Biochemist: The target is a DUF192 domain-containing protein from Actinomycetota, and the binder is an antibody Fv.

Target: MRDLVSIAAAEVPATRGARRKGLLGRDGIEGAFVIKPCRQVHTVGMKFAIDVAFCDRTGLVVHSATLKPGRLSRLVMRSSLAIEAEAGSFKSWGLAIGDVIEVRS

Starting design: VH: EVQLVQSGAEVKKPGSSVKVSCKASGYTFNSYIISWVRQAPGQGLEWMGEILPKYDIAYYAQKFQGRVTITADESTSTAYMELSSLRSEDTAVYYCARTRGLAYPLDYWGQGTLVTVSS VL: NFMLTQPHSVSESPGKTVTISCTRSSGSIEDGYVQWYQQRPGSAPTTVIYRNTNRPSGVPDRFSGSIDSSSNSASLTISGLKTEDEADYYCQSHDIDLRAIVFGGGTKLTVL

The two are predicted to dock like this:
């Protein structure tokens, strides 16, 4: 299992409001943004493209995609959390489908 | 140094069960998945299942569902594989091996445990 | 789930190059990373290629891995064959939906 904090700085919003807002209004992000629970993400109103990974309850990355602004991901029924980063970050970190990720708070 | 040390060879009768142990050392036990792979004489590698010790959750190959139980004891850094209702075709070397996840190789293997099922 | 098909055996002379194929029966070979293992008689397997193309430390650079999406296959190529390369070789991938590891049937490499 890979500890997400050892890959990149992770931002884990503590409130429903912060989770709903996500990355809206930002010009980018350094590191990861974690949404839990989460089975689907969108980029409507966002200023930059993202990489998104959907993890099941054991941290297994079951689906990953890159989303340009103004898009909606597929619904990932197995997902319990999503990891978002600027597009290209996952390739840089070596994060891929089949990784098992640990998110520490 | 990472080591996976397995229990010794066993001779079993058809219809019985076997439980093989795999003691891990040299790394953080809960940070890796333990997989079980068997190999019948002269045959290829066959994945049986895995356990995530951190979550105490096991996953099984469809072929073994209902006959295999994989467990882990965090306090002793030991994984176990139990195969029930043994048949002669279960004669094989049984390996434990660790991995970071499905996208990564089985990077360290135990020495293997020969289980012989005969009348 | 899918199968990974390898030739049963291959042989080649010392100093030559051999390629071992690993063909995925359904879905795309790109849907999962491919690992390659070497197994000598009486020993546990060891990794020679991981995540399609990477070599672990200590594995000679004459071992290489590749993916061919058009034939839906992975390949292990061993150049400059040595007699110590004589072993069984297994490819391995994963099925994310079943959360399962899948091995190829194995290839016996003989160096003559």
């Amino acid at each position: 299992m890979r500890d997400l904090v050892s890959i990149a700085a992770a931002e884990v919003p503590a409130t429903r409001g912060a989770r709903r807002k996500g990355l809206l209004g930002r010009d980018g992000i350094e590191g990861a943004f974690v949404i839990k629970p989460c089975r689907q993400v969108h980029t409507v109103g966002m200023k930059f493209a993202i990489d998104v990974a959907f993890c099941d309850r054991t941290g297994l990355v079951v689906h990953s995609a890159t989303l340009k602004p103004g898009r909606l991901s597929r619904l990932v029924m197995r997902s319990s959390l999503a990891i978002e980063a600027e597009a290209g970050s996952f390739k840089s970190w070596g994060l891929a489908i089949g990784d098992v990720i640990e998110v520490r708070s | 140094e990472v080591q996976l040390v397995q229990s010794g060879a066993e001779v079993k009768k058809p219809g019985s069960s076997v439980k093989v142990s795999c003691k891990a050392s040299g790394y953080t036990f809960n940070s890796y998945i333990i997989s079980w792979v068997r190999q019948a004489p002269g045959q290829g590698l066959e994945w049986m299942g895995e356990i995530l010790p951190k979550y105490d959750i096991a996953y099984y190959a469809q072929k073994f569902q209902g006959r295999v139980t994989i467990t882990a004891d965090e306090s002793t850094s030991t994984a176990y594989m139990e195969l029930s209702s043994l048949r002669s075709e279960d004669t094989a070397v049984y390996y434990c091996a660790r991995t970071r996840g499905l996208a990564y190789p089985l990077d360290y293997w135990g020495q293997g445990t020969l289980v012989t099922v005969s009348s | 789930n899918f199968m990974l098909t390898q030739p049963h055996s291959v042989s080649e002379s010392p100093g030559k190059t051999v390629t071992i194929s690993c063909t995925r029966s359904s879905g795309s070979i790109e849907d999962g990373y491919v690992q390659w293992y070497q197994q000598r008689p009486g020993s546990a397997p060891t990794t020679v290629i991981y995540r399609n193309t990477n070599r672990p430390s200590g594995v000679p650079d004459r071992f290489s891995g590749s993916i061919d999406s058009s034939s839906n296959s992975a390949s292990l190529t061993i150049s400059g064959l040595k007699t110590e390369d004589e072993a069984d070789y297994y490819c391995q991938s994963h099925d994310i939906d079943l959360r399962a590891i899948v091995f190829g049937g194995g290839t016996k490499l003989t160096v003559l």

Where is the site?

Structural biologist: It spans strand residues D56 and L60 to V62, plus loops that include the N-terminus, T58, R78 and much of G94 to E102. All structures and outcomes here are computed predictions, with nothing measured. Numbering is sequential along each chain. Binder residues carry VH or VL, and unprefixed residues are the target's.

Biochemist: Evaluate VH G101->S in CDR-H3: better, worse or equivalent?

Structural biologist: Predicted to be equivalent, so the parent, our best design so far, stays. Glycine grazes G98 and V100. Serine hydrogen-bonds to the G98 backbone and packs against D99 and V100, but VH Y104 loses its D99 packing, perhaps offsetting that gain.

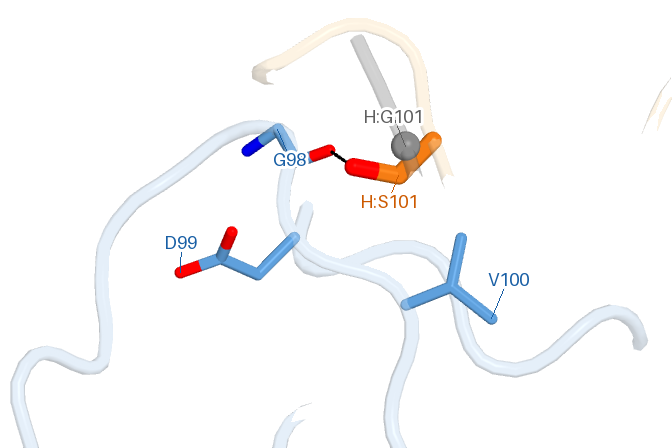
VH G101->S beside G98, D99 and V100, with the old side chain gray, the new orange and target residues blue. Throughout, dashed lines are the polar contacts of just the one model drawn; the discussion ignores those that don't recur across predictions.

Biochemist: Does VL R51->F in CDR-L2 weaken or strengthen the grip?

Structural biologist: It weakens the predicted grip and is dropped. Arginine makes a salt bridge with D99 and a hydrogen bond to the G94 backbone. A phenyl ring can supply neither, a likely cause, though the variant cannot be placed reliably.

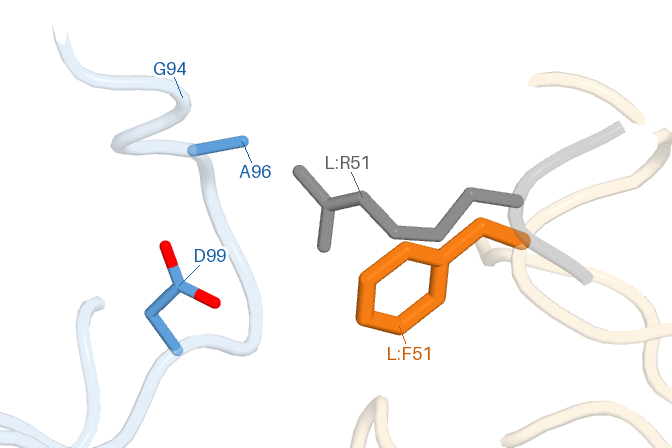
VL R51->F with G94, A96 and D99.

Biochemist: What happens to binding with VH S31->F in CDR-H1?

Structural biologist: Predicted binding decreases, so serine stays. Its backbone hydrogen-bonds to that of M1. An aromatic ring may fit poorly here, but the variant's pose is too uncertain to tell.

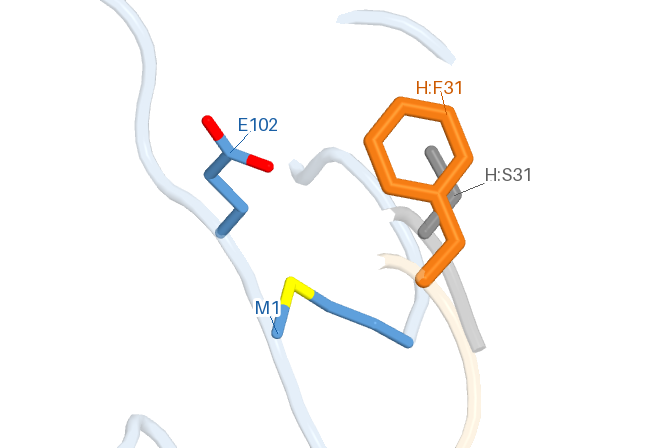
VH S31->F with M1 and E102.

Biochemist: Does VH Y104->R in CDR-H3 hurt binding?

Structural biologist: No, it is predicted to help, and this becomes the parent. Tyrosine packs against and hydrogen-bonds to R2 and D99. Arginine rests against D3, forms salt bridges with D3 and D99, and hydrogen-bonds to the G94 backbone. Positive charge plausibly suits this acidic patch.

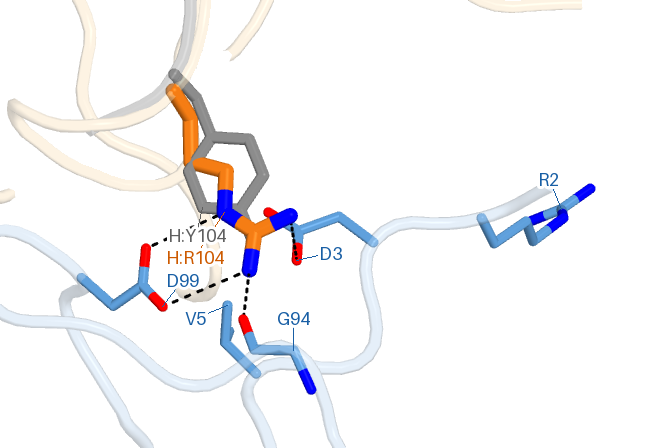
VH Y104->R among R2, D3, G94 and D99.

Biochemist: Is VH G101->K better, worse or equivalent?

Structural biologist: A far worse binder by prediction, so glycine stays. It lies close to G98 and V100, where serine fits but a long, charged lysine may not. That is inference, since no dependable pose emerges.

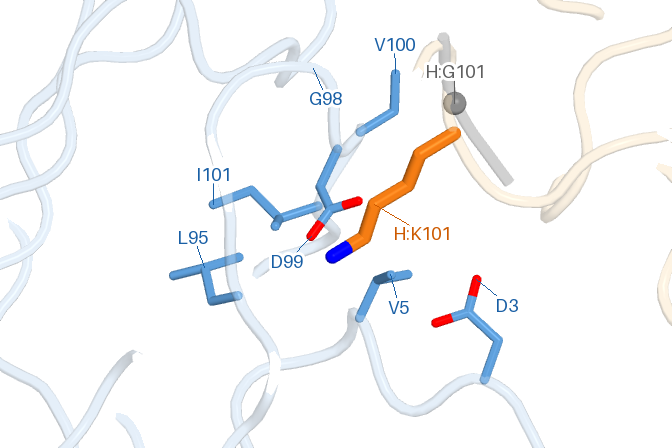
VH G101->K laid onto the parent's pose, near D3, G98, D99 and V100.

Biochemist: Does VL Y33->L in CDR-L1 loosen or tighten the grip?

Structural biologist: It tightens the modelled grip and is carried forward. Tyrosine packs against A96, whereas the smaller leucine only brushes it. The contacts don't explain the gain.

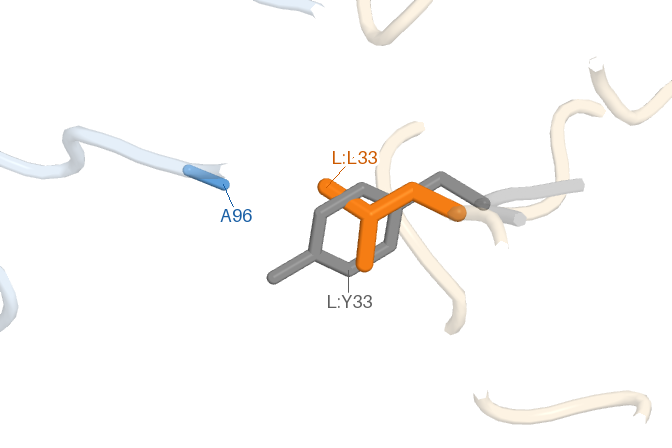
VL Y33->L beside A96.

Biochemist: What does VH S31->R do to binding?

Structural biologist: Predicted binding stays put, as does the parent. Serine now only skims E102 and the target's R104. Arginine forms a salt bridge with E102 but approaches the positive charge of that same R104, so attraction and repulsion may cancel.

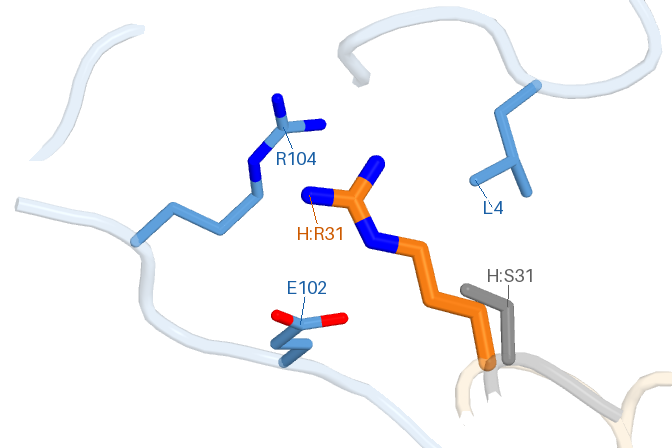
VH S31->R with the target's L4, E102 and R104.

Biochemist: Does binding suffer with VL I96->V in CDR-L3?

Structural biologist: No, it is essentially neutral in the prediction and isn't kept. Both residues pack against L60, V62 and I97 and make a backbone hydrogen bond to R78, so the shorter branched side chain seems sufficient. New contacts elsewhere, including VH A103 against D99 and VH R104 against M1, bring no clear benefit.

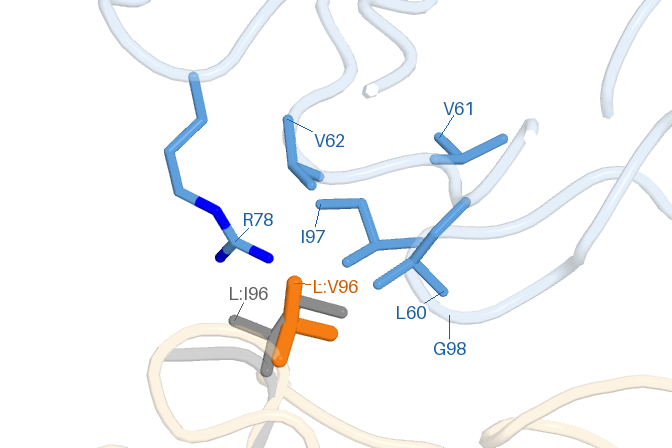
VL I96->V among L60, V62, R78 and I97.

Biochemist: Evaluate VL R99->L in CDR-L3: better, worse or equivalent?

Structural biologist: Predicted to be far worse, and discarded. Arginine forms a salt bridge with D56, hydrogen-bonds to T58 and lies against L60. Leucine merely grazes L60 and R78, and VH R104 loses its bond to the G94 backbone. This spot apparently needs arginine's reach and charged tip.

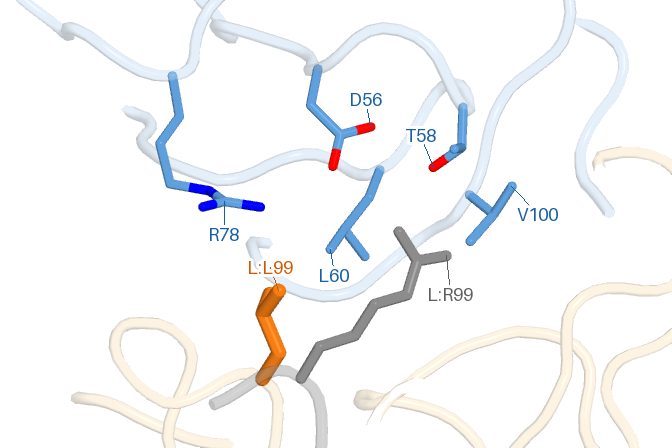
VL R99->L with D56, T58, L60 and R78.

Biochemist: Does VH Y55->F in CDR-H2 weaken or strengthen the grip?

Structural biologist: Neither, the computed grip is essentially unchanged, and tyrosine stays. Either ring sits against T58, suggesting the hydroxyl adds little.

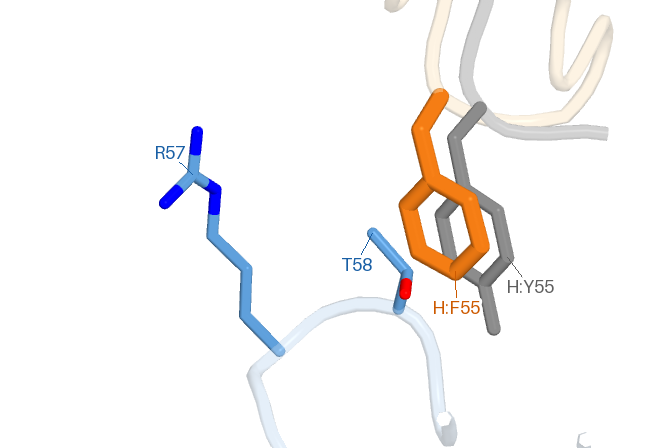
VH Y55->F beside R57 and T58.

Biochemist: What happens with VH N30->G in CDR-H1?

Structural biologist: Predicted binding holds level, so the parent stands. Asparagine scarcely reaches E102, and glycine has no lasting contact, as expected of a peripheral position. Elsewhere, VH S31 gains a hydrogen bond to E102 and VH R100 a backbone one to V100, while VH L102 loses its G98 packing.

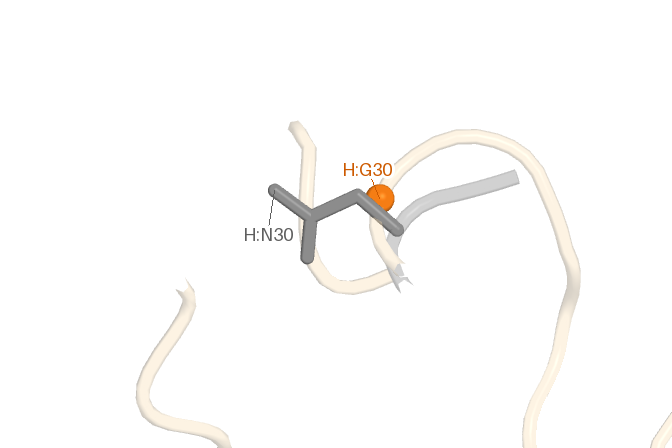
VH N30->G, with no target residue near enough to draw.

Biochemist: Does VL H94->F in CDR-L3 hurt binding?

Structural biologist: No, it helps in the prediction and joins the parent. Histidine only brushes I97 and G98, while phenylalanine packs against both, so a larger, nonpolar ring probably fills the space better. VH A103 also gains packing against D99, though VH R104 loses its hydrogen bond to the G94 backbone.

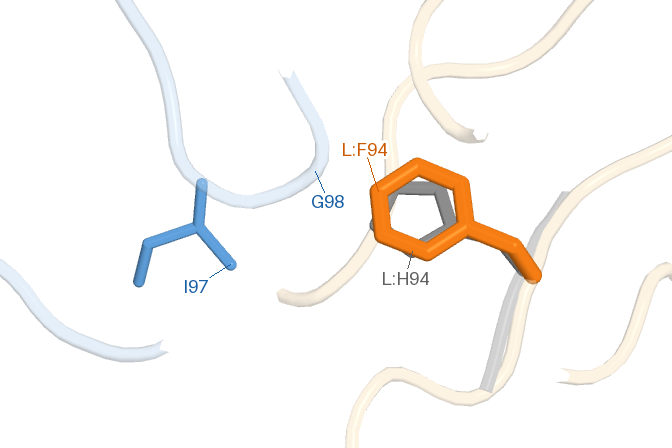
VL H94->F beside I97 and G98.

Biochemist: Is VH R100->N in CDR-H3 better, worse or equivalent?

Structural biologist: Equivalent as modelled, and not adopted. Arginine packs against M1 and pairs with the charge of E102, whereas asparagine just skims M1, D3 and V100. That salt bridge appears dispensable.

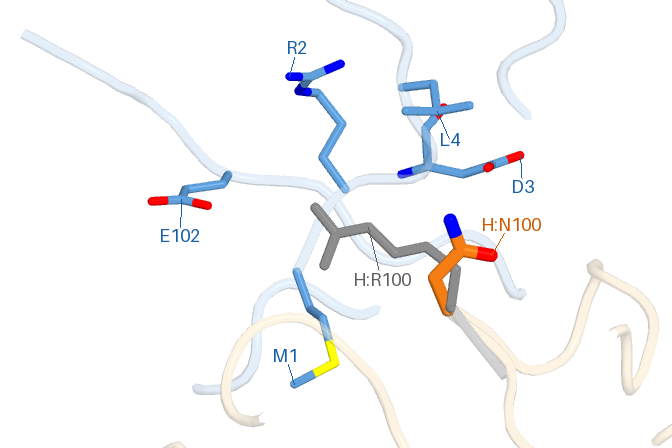
VH R100->N with M1, D3 and E102.

Biochemist: On the current parent, does VH G101->S weaken or strengthen the grip?

Structural biologist: Neither, the predicted grip is about the same, so glycine remains. Serine again replaces glancing contacts with a hydrogen bond to the G98 backbone and packing against D99 and V100. Nothing is lost elsewhere in this trial, so the earlier trade-off cannot fully explain why serine gains nothing.

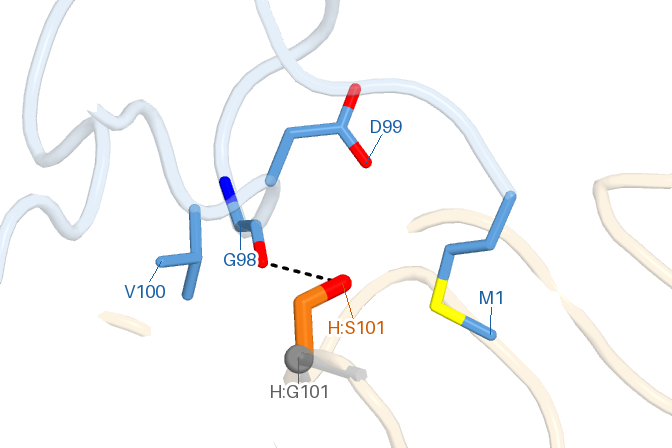
VH G101->S with M1, G98, D99 and V100.

Biochemist: What happens to binding with VL L33->V?

Structural biologist: Computed binding decreases, so leucine stays. Its light touch on A96 disappears with valine, and VH R100 loses its E102 salt bridge. Valine may be too short, but contact alone isn't the explanation, since tyrosine touches more and also trails leucine.

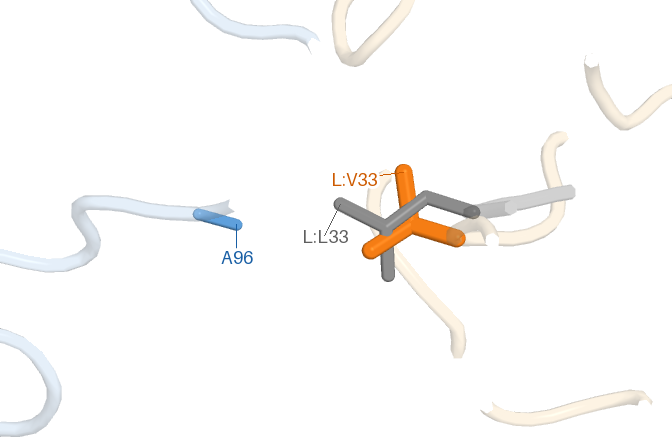
VL L33->V beside A96.

Biochemist: Does VL I96->V hurt binding in this parent?

Structural biologist: No, it is again predicted to be neutral, and isoleucine stays. Valine preserves the packing against L60, V62 and I97 and the backbone bond to R78. VH R100 loses its E102 salt bridge, another hint that this pairing matters little.

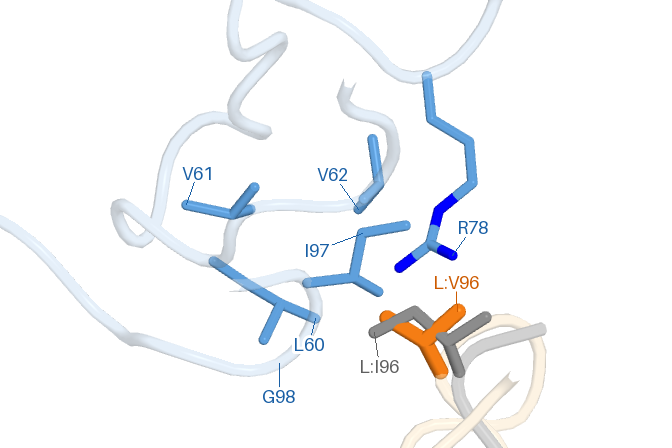
VL I96->V with L60, V62, R78 and I97.

Biochemist: Which design is best overall?

Structural biologist: The one carrying the mutations VH Y104->R, VL Y33->L and VL H94->F. It is predicted to bind far better than the start, with a confidently modelled interface.

Final design: VH: EVQLVQSGAEVKKPGSSVKVSCKASGYTFNSYIISWVRQAPGQGLEWMGEILPKYDIAYYAQKFQGRVTITADESTSTAYMELSSLRSEDTAVYYCARTRGLARPLDYWGQGTLVTVSS VL: NFMLTQPHSVSESPGKTVTISCTRSSGSIEDGLVQWYQQRPGSAPTTVIYRNTNRPSGVPDRFSGSIDSSSNSASLTISGLKTEDEADYYCQSFDIDLRAIVFGGGTKLTVL

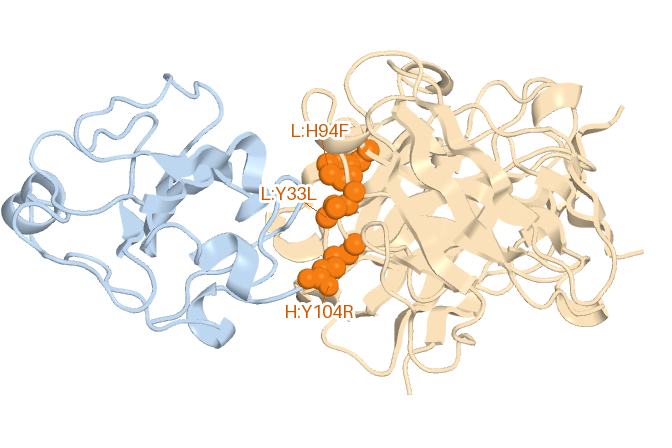
The final complex, with the target pale blue, the binder pale orange and side chains that differ from the start as orange spheres.

Biochemist: What does this target want from a binder?

Structural biologist: The predictions favor arginines facing its aspartates: VL R99 at D56 and VL R51 at D99. Arginine also beats tyrosine at VH 104, although the final model shows it only packing against M1, so its earlier salt bridges are an uncertain explanation.

They favor nonpolar side chains over the hydrophobic patch, with phenylalanine at VL 94 against I97 and G98, and isoleucine or valine at VL 96 against L60, V62 and I97. Leucine is the best residue tried at VL 33. VH L102 and VH A103 hold G98 through backbone hydrogen bonds, though no trial tests them, while VH 30, 55 and 100 tolerate the changes tried.

Finally, the predictions favor keeping VH 101 small, and avoiding lysine there, phenylalanine at VH 31, and hydrophobic replacements for VL R51 or VL R99.